Scientist: How does a small helical protein grip a surface where acidic side chains lie among exposed aromatic and aliphatic ones? Both charge and grease need partners on this target, a nucleotidyltransferase domain-containing protein from Eubacteriales.

The target sequence is: MIEEIRKNHRLMEREKKQIIEQRKQKAIKAANDIAAMLKEKYCVSRVVLFGSLVDGKFDDYSDIDLYVEELEEDYFAALHEAQMIAGEIEVSIACSTDVVDSMRLNIEEKGVQL

The starting minibinder, 70 residues long, is: NPEAERVARRARSLRRAEQTFIQSRWQFRQAAAHSDDEEGIERIRRLLREIRPILKPGMLTLLAAQAALA

The two are predicted to dock like this:
């Protein structure tokens, strides 16, 4: 009884880890596709991936966090199109003009330029 | 055009709200990485998940208005 419960728990944890890893890979691909779209259609000069995708704590509730430069009046059109690319994975776009210095420094130190 | 100006003001307001949310969530995540209060951290994570869907309907309405003006 106890051994069977422990075995089933280990199996469920393996399946959850596989699902999260698949979601992480989908998020990374989507982030790259979004960056290309932003540069081509919205003339964004620079896109940096930050947050859970780069610090290794990605889970079921994690979103794609992008830092962008030179995205102005078309912000919500760009965000909507990015969200269409990402599907069910939520996208957040931080604008370089709005981030505080401590956040910018963290993104420059730990982020991945796309 | 008064309608275009009204849509532009709403866009600026919603953009500010979105940027404020992103920054607040980032600040929380930095603090959580250095905290032992797992119950408090999980409670705030749950709150952030509940707030997020409330913000999205305004953004979709804005997009529709912007498309209609273009």
């Amino acid at each position: 009884m106890i051994e069977e419960i422990r075995k089933n728990h280990r199996l469920m944890e393996r399946e959850k880890k596989q699902i999260i890893e698949q979601r992480k890979q989908k998020a990374i691909k989507a982030a790259n596709d979004i960056a290309a779209m932003l540069k081509e259609k919205y003339c964004v000069s620079r896109v940096v991936l930050f947050g859970s995708l780069v610090d290794g704590k990605f889970d079921d509730y994690s979103d794609i966090d992008l830092y962008v430069e030179e995205l102005e009046e078309d912000y919500f059109a760009a965000l909507h199109e990015a969200q269409m690319i990402a599907g069910e994975i939520e996208v957040s776009i931080a604008c370089s003009t709005d981030v505080v210095d401590s956040m910018r420094l963290n993104i420059e130190e730990k982020g991945v330029q796309l | 055009n008064p309608e275009a100006e009204r849509v532009a003001r709403r866009a600026r307001s919603l953009r500010r709200a979105e940027q404020t949310f992103i920054q607040s969530r980032w600040q929380f995540r930095q603090a959580a990485a250095h905290s032992d209060d797992e119950e408090g951290i999980e409670r705030i994570r749950r709150l952030l998940r509940e707030i997020r869907p409330i913000l999205k309907p305004g953004m979709l309405t804005l997009l529709a208005a912007q498309a209609a003006l273009a």

Colleague: The structures and outcomes we discuss are computed by a structural model, so they are plausible but unmeasured. Each variant is compared with the current lead, initially the starting design, and its mutations carry forward only if it takes over that role.

Scientist: Take R15D+R29I+R52L. On the binder's first helix, R15 pairs with target E72 and D98 and lies against Y75 and F76, while R29 pairs with target D63 and D65. On the second, R52 pairs with target E90.

Colleague: This is expected to reduce affinity greatly, and no reliable binding pose emerges. Removing three positive charges and adding a negative one probably suits this acidic surface poorly, though the blame can't be divided.

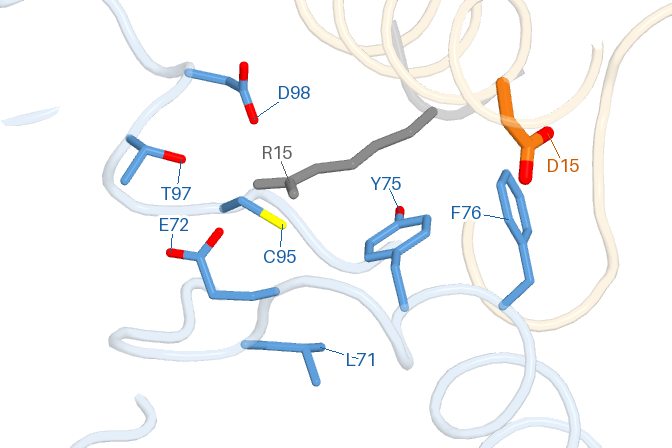
R15D, overlaid on the earlier design's pose near target E72, Y75, F76 and D98, with the old side chain gray, the new one orange and target residues blue. Throughout, dashed lines are the polar contacts of just the one model drawn; a bond that most other predictions lack is treated as absent in the text.

Scientist: What about Q19R+F21W? Binder Q19 hydrogen-bonds to target Y75 and the backbone of I93 and C95. F21 has no steady contact.

Colleague: The ranking is essentially unchanged, so neither is kept. R19 hydrogen-bonds to target T97 and forms a salt bridge with D98, while W21 stays off the target. One polar network seems to be traded for another.

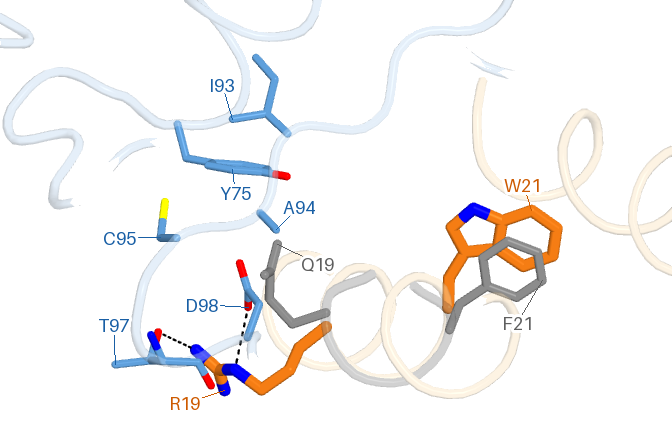
Q19R and F21W, with target Y75, I93, C95, T97 and D98.

Scientist: And A33E+M59S+L63E? A33 makes no lasting contact, but on the second helix M59 rests on target F76, and L63 on F76 and H80.

Colleague: It comes out behind in the prediction. E33 gains a salt bridge with target K57, but S59 and E63 both lose touch. Polar replacements probably leave the aromatic patch without its nonpolar cover.

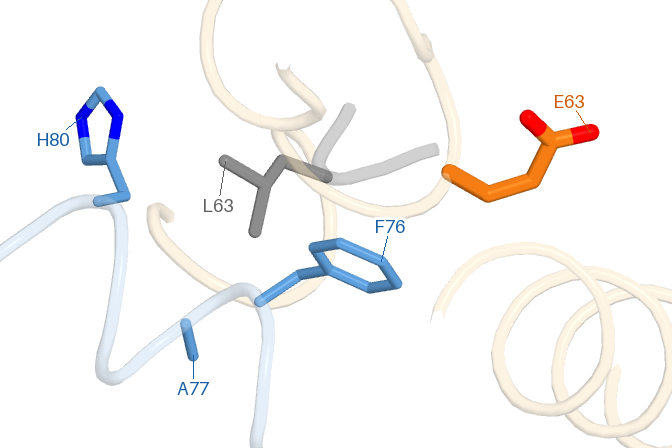
L63E, with target F76, A77 and H80.

Scientist: How does E18K+L63M fare? Binder E18 lies against target Y75, and L63 against F76 and H80.

Colleague: It ranks far lower. Both replacements keep those contacts, but binder R52 shifts from target E90 toward D63, and R29 loses D63. Lysine close to the binder's R15 may be unfavorable, though the contacts don't explain so large a drop.

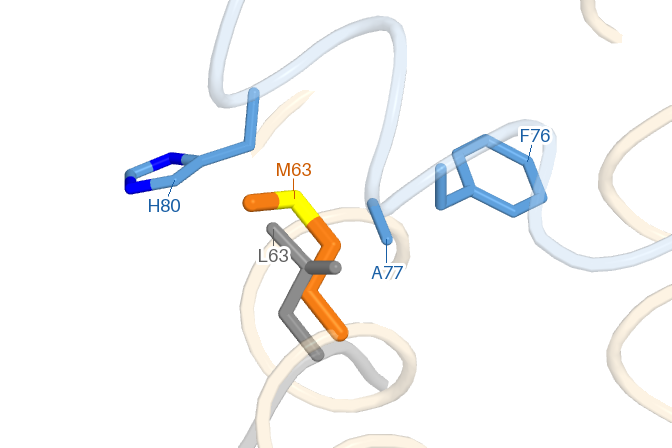
L63M, with target F76, A77 and H80.

Scientist: Consider E18L+R25S+R49N. Besides E18 on target Y75, this changes R25, which pairs with target D63 and D65 and hydrogen-bonds to S92, and R49, which leans on target Y61.

Colleague: The prediction puts it behind. L18 still meets Y75 and N49 adds a hydrogen bond to the Y61 backbone, but S25 reaches nothing. Losing those salt bridges is the likeliest cost.

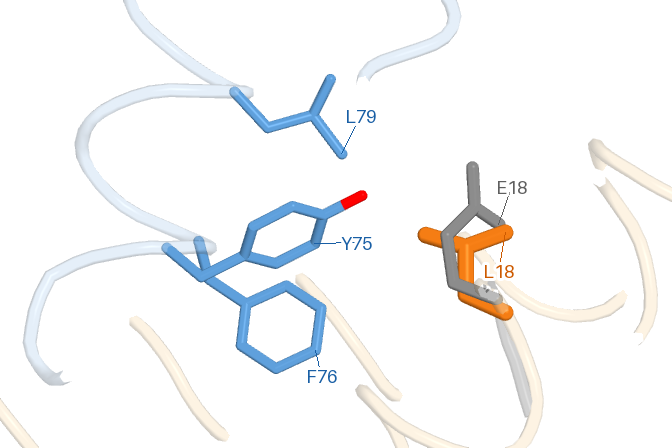
E18L, with target Y75, F76 and L79.

Scientist: Then T20S+R29L? T20 has no regular partner, while R29 bridges target D63 and D65.

Colleague: Expected affinity falls sharply, and the model cannot place the binder with confidence. Leucine cannot pair with carboxylates, which makes R29L the main suspect, although T20S comes with it.

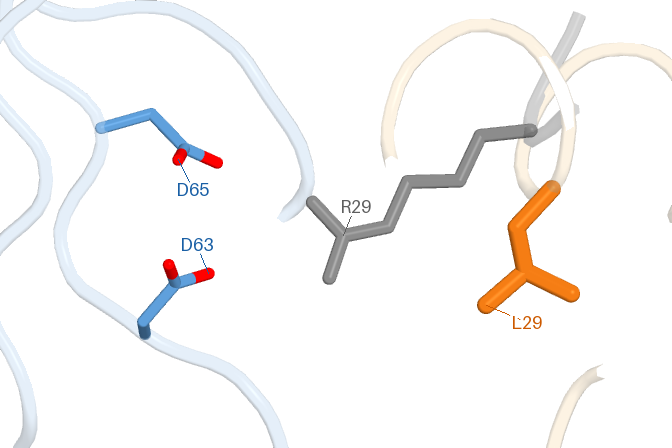
R29L, overlaid on the earlier design's pose, with target D63 and D65.

Scientist: What happens with E18Q+Q19R+Q27N? E18 touches target Y75, Q19 bonds to Y75 and the I93 and C95 backbone, and Q27 is free of the target.

Colleague: It is expected to enhance affinity and becomes the current lead. Q18 lies against both Y75 and F76, R19 engages target T97 and D98, and N27 grazes V100. Q19R brought no gain alongside F21W, so its companions may matter, perhaps by removing a negative charge facing an acidic target.

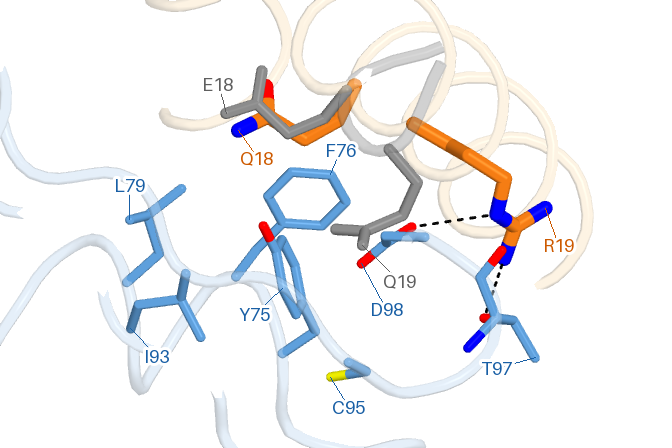
Q19R and E18Q, with target Y75, F76, T97 and D98.

Scientist: Now R15Y+R25Y+R29E. In the current lead, R15 meets target Y75, F76 and D98, R25 pairs with D63 and D65, and R29 sits against target S52.

Colleague: That falls far behind in the prediction, with no dependable pose. Tyrosine offers bulk but no positive charge, and glutamate probably repels the nearby aspartates.

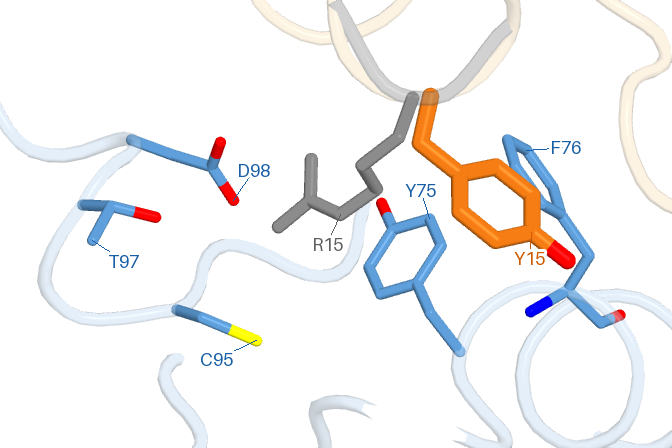
R15Y, overlaid on the earlier design's pose, with target Y75, F76 and D98.

Scientist: And I44T+G58A? Both lie in the second helix, with no steady target contact.

Colleague: The variant ranks higher and is the new current lead. Neither new residue meets the target, and binder E42 and R45 even lose bonds to target Y61 and D59, so contacts don't explain the gain. Alanine favors a helix more than glycine does, which may steady the binder.

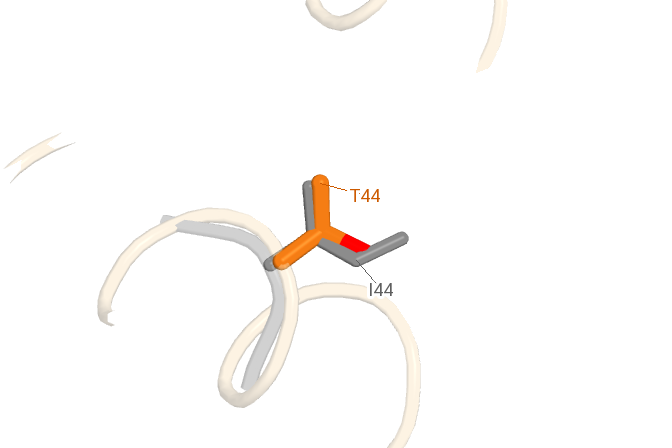
I44T, with no target residue close enough to be drawn.

Scientist: What of R15L+Q23N+R49V? R15 pairs with target E72 and D98 while lying on Y75 and F76. Q23 bonds to the D98 backbone and touches V100, and R49 rests on target Y61.

Colleague: A large loss of affinity is predicted. L15 keeps the aromatic contacts without the salt bridges, N23 keeps its backbone bond, and V49 only brushes Y61. Binder R19 also loosens from target T97. Packing alone seems insufficient at position 15.

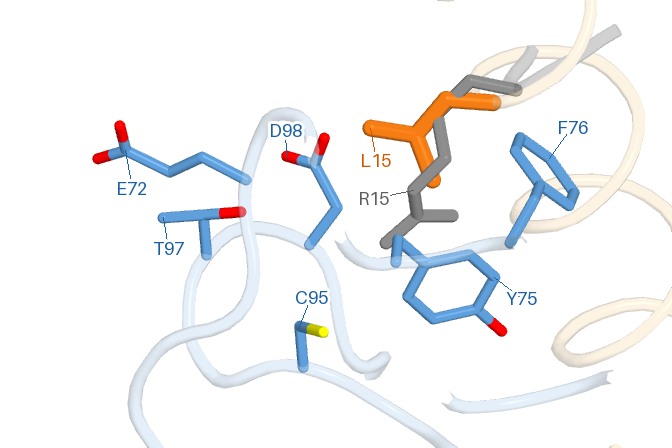
R15L, with target E72, Y75, F76 and D98.

Scientist: How about S13E+Q18M+R29K? S13 is out of contact, Q18 lies on target Y75 and F76 with a hydrogen bond to Y75, and R29 here pairs with target D65.

Colleague: It ranks about level, and the current lead stays. E13 touches nothing, M18 covers both rings, and K29 preserves the salt bridge. This suggests that position 18 can spare its hydrogen bond and that lysine can supply the charge at 29.

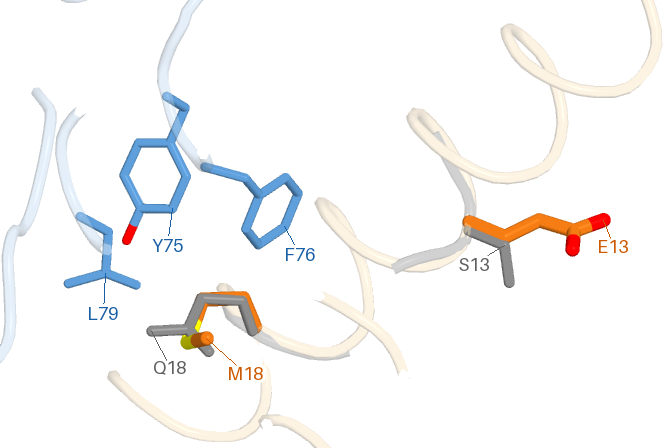
Q18M and S13E, with target Y75, F76 and L79.

Scientist: Try L14F+I22D+A33K. L14 sits on target F76, I22 against target A94 and D98, and A33 has no partner.

Colleague: It drops far down the ranking. F14 keeps F76 and K33 pairs with target D55, but D22 makes only glancing contacts. A carboxylate in a largely nonpolar spot beside D98 probably pays for both lost water and charge repulsion.

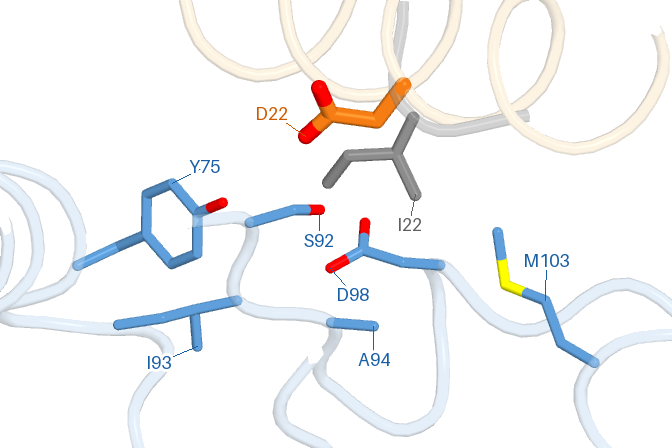
I22D, with target Y75, S92, I93, A94, D98 and M103.

Scientist: And F21W+S24A, two first-helix positions without steady target contacts?

Colleague: The pair comes out behind in the prediction. Neither replacement reaches the target, so the interface offers no explanation. An effect within the binder is possible.

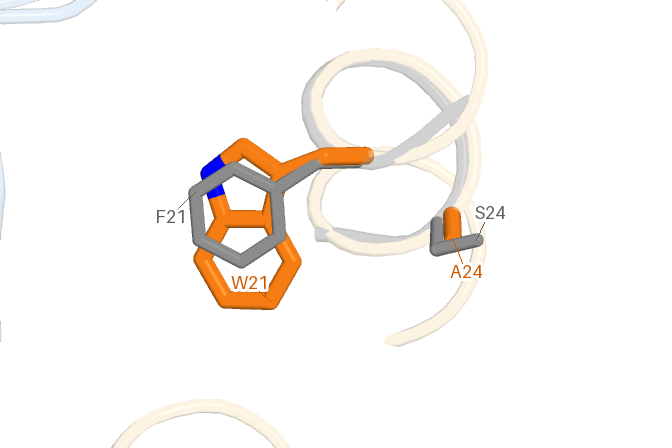
F21W and S24A, with no target residue near enough to be shown.

Scientist: What about R19F+Q23L+R52L? R19 bonds to target T97 and D98, Q23 to the D98 backbone, and R52 pairs with target D63 and E90.

Colleague: This is expected to reduce affinity severely. F19, L23 and L52 still touch D98, V100 and E90 respectively, but their hydrogen bonds and salt bridges are gone. Nonpolar groups against carboxylates are probably a poor exchange.

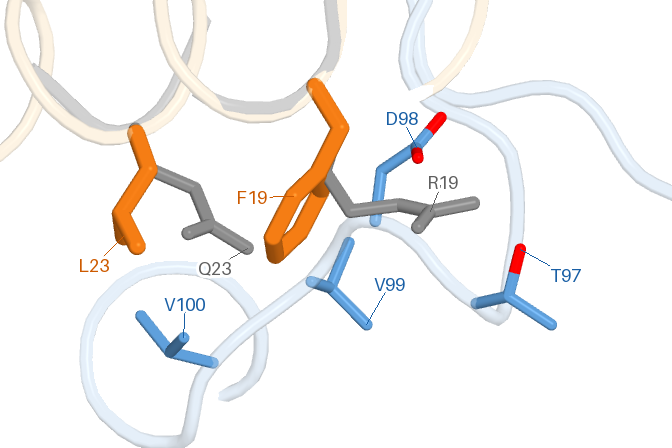
R19F and Q23L, with target T97, D98, V99 and V100.

Scientist: Take S13R+P53A+T61R. None of these binder residues has a lasting target contact.

Colleague: It comes out ahead in the prediction, and all three enter the current lead. They remain off the interface, while binder R45 regains target D59 and R49 leaves Y61. Replacing proline may regularize the second helix, and extra positive charge may suit the acidic site, but neither idea is tested separately.

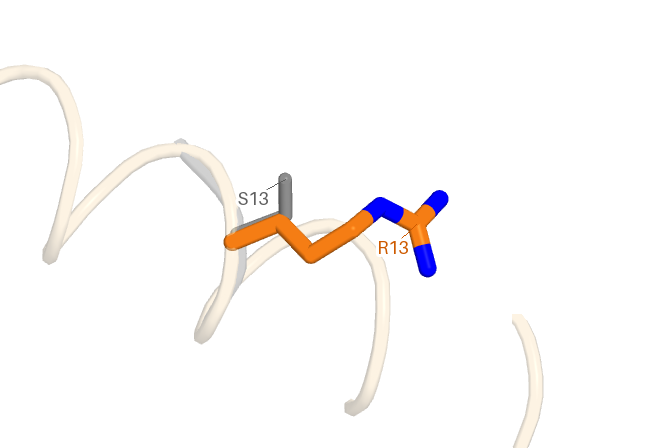
S13R, with no target residue within drawing range.

Scientist: Then Q18R+M59F? Q18 lies on target Y75 and F76, and M59 on F76, L79 and H80.

Colleague: It ranks lower. R18 pairs with target D98, but binder R15 loses both D98 and Y75, so the arginines appear to compete. R18 also gives up F76, and F59 misses H80.

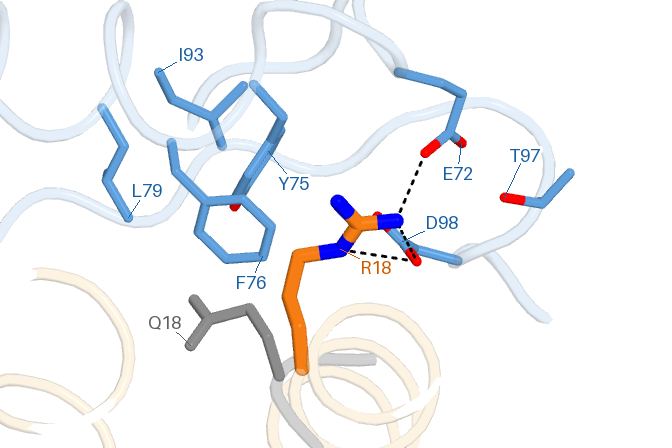
Q18R, with target E72, Y75, F76 and D98.

Scientist: How does A8R+R13T+R19Q do? A8 and R13 are clear of the target, while R19 holds target T97 and D98.

Colleague: Predicted affinity declines. Q19 recovers its bonds to target Y75, I93 and C95, but the salt bridge goes, and binder I22 and Q23 lose D98. Arginine may be preferable in this setting, although the other two mutations could contribute.

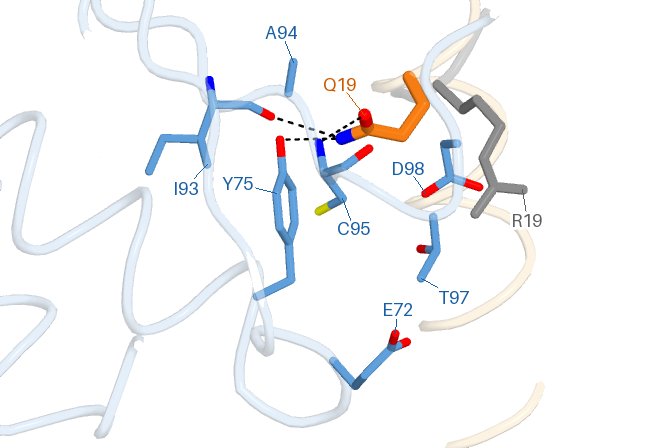
R19Q, with target Y75, I93, C95, T97 and D98.

Scientist: And E42Y+R52D+L62F? E42 skims target Y61, R52 pairs with target D63 and E90, and L62 rests on F76.

Colleague: The prediction places it behind the current lead. Y42 has no steady partner and F62 keeps F76. D52 puts a negative charge close to E90, so attraction turning into repulsion is the probable cause.

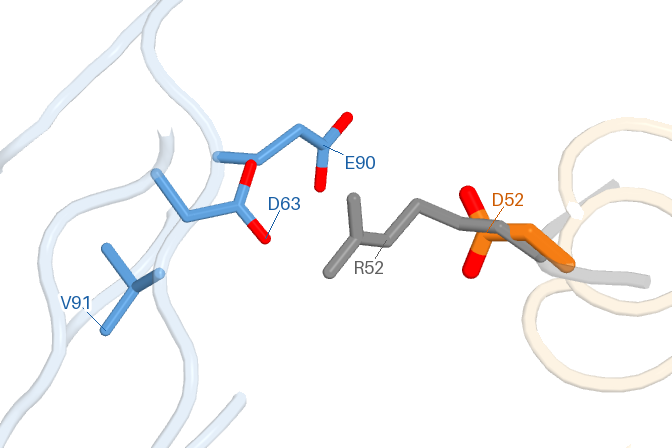
R52D, with target D63, E90 and V91.

Scientist: What about L14Y+R29N+R45E? L14 touches target F76, R29 now meets target S52 and D55, and R45 pairs with target D59 while lying on Y61.

Colleague: This is expected to reduce affinity. Y14 stays on F76, but N29 and E45 both disengage. The two lost salt bridges are the likely reason.

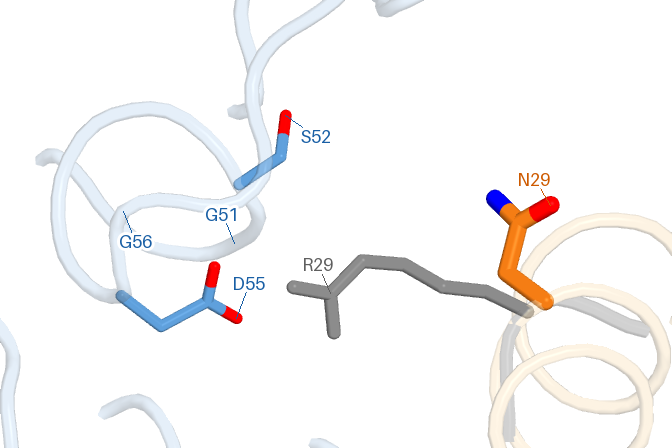
R29N, with target G51, S52, D55 and G56.

Scientist: Which design is best overall?

Colleague: The one combining E18Q+Q19R+Q27N, I44T+G58A and S13R+P53A+T61R. It ranks far higher than the start, with a confidently predicted interface.

Its sequence is: NPEAERVARRARRLRRAQRTFIQSRWNFRQAAAHSDDEEGIERTRRLLREIRAILKPAMLRLLAAQAALA

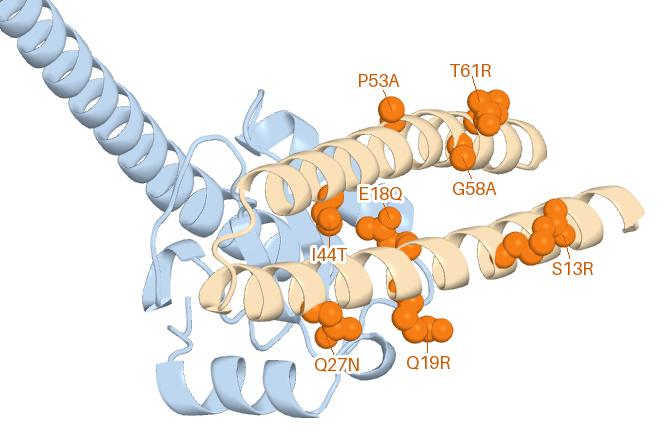
The whole final complex, with the target pale blue, the binder pale orange and side chains that differ from the start as orange spheres.

Scientist: So what does this target want from a binder?

Colleague: The predictions favor long, positive side chains facing its carboxylates. Binder R15 serves target E72 and D98, R19 serves T97 and D98, and R25 serves D63. Arginine or lysine at 29 reaches nearby aspartates. On the second helix, R45 meets target D59, and R52 and K56 meet E90.

They also favor nonpolar cover from binder L14, M59, L62 and L63 around target F76 and H80, with uncharged glutamine or methionine at 18. Binder I22 fits against target A94, and Q23 bonds to the D98 backbone. W26, never varied, lies on target F50, M103 and N106. Away from the interface, helix-friendly residues may help.

Since the mutations come in groups, individual roles remain inferences. Still, the predictions argue against neutral or acidic replacements for the interface arginines, aspartate at 22, polar residues at 59 and 63, and a positive charge at 18.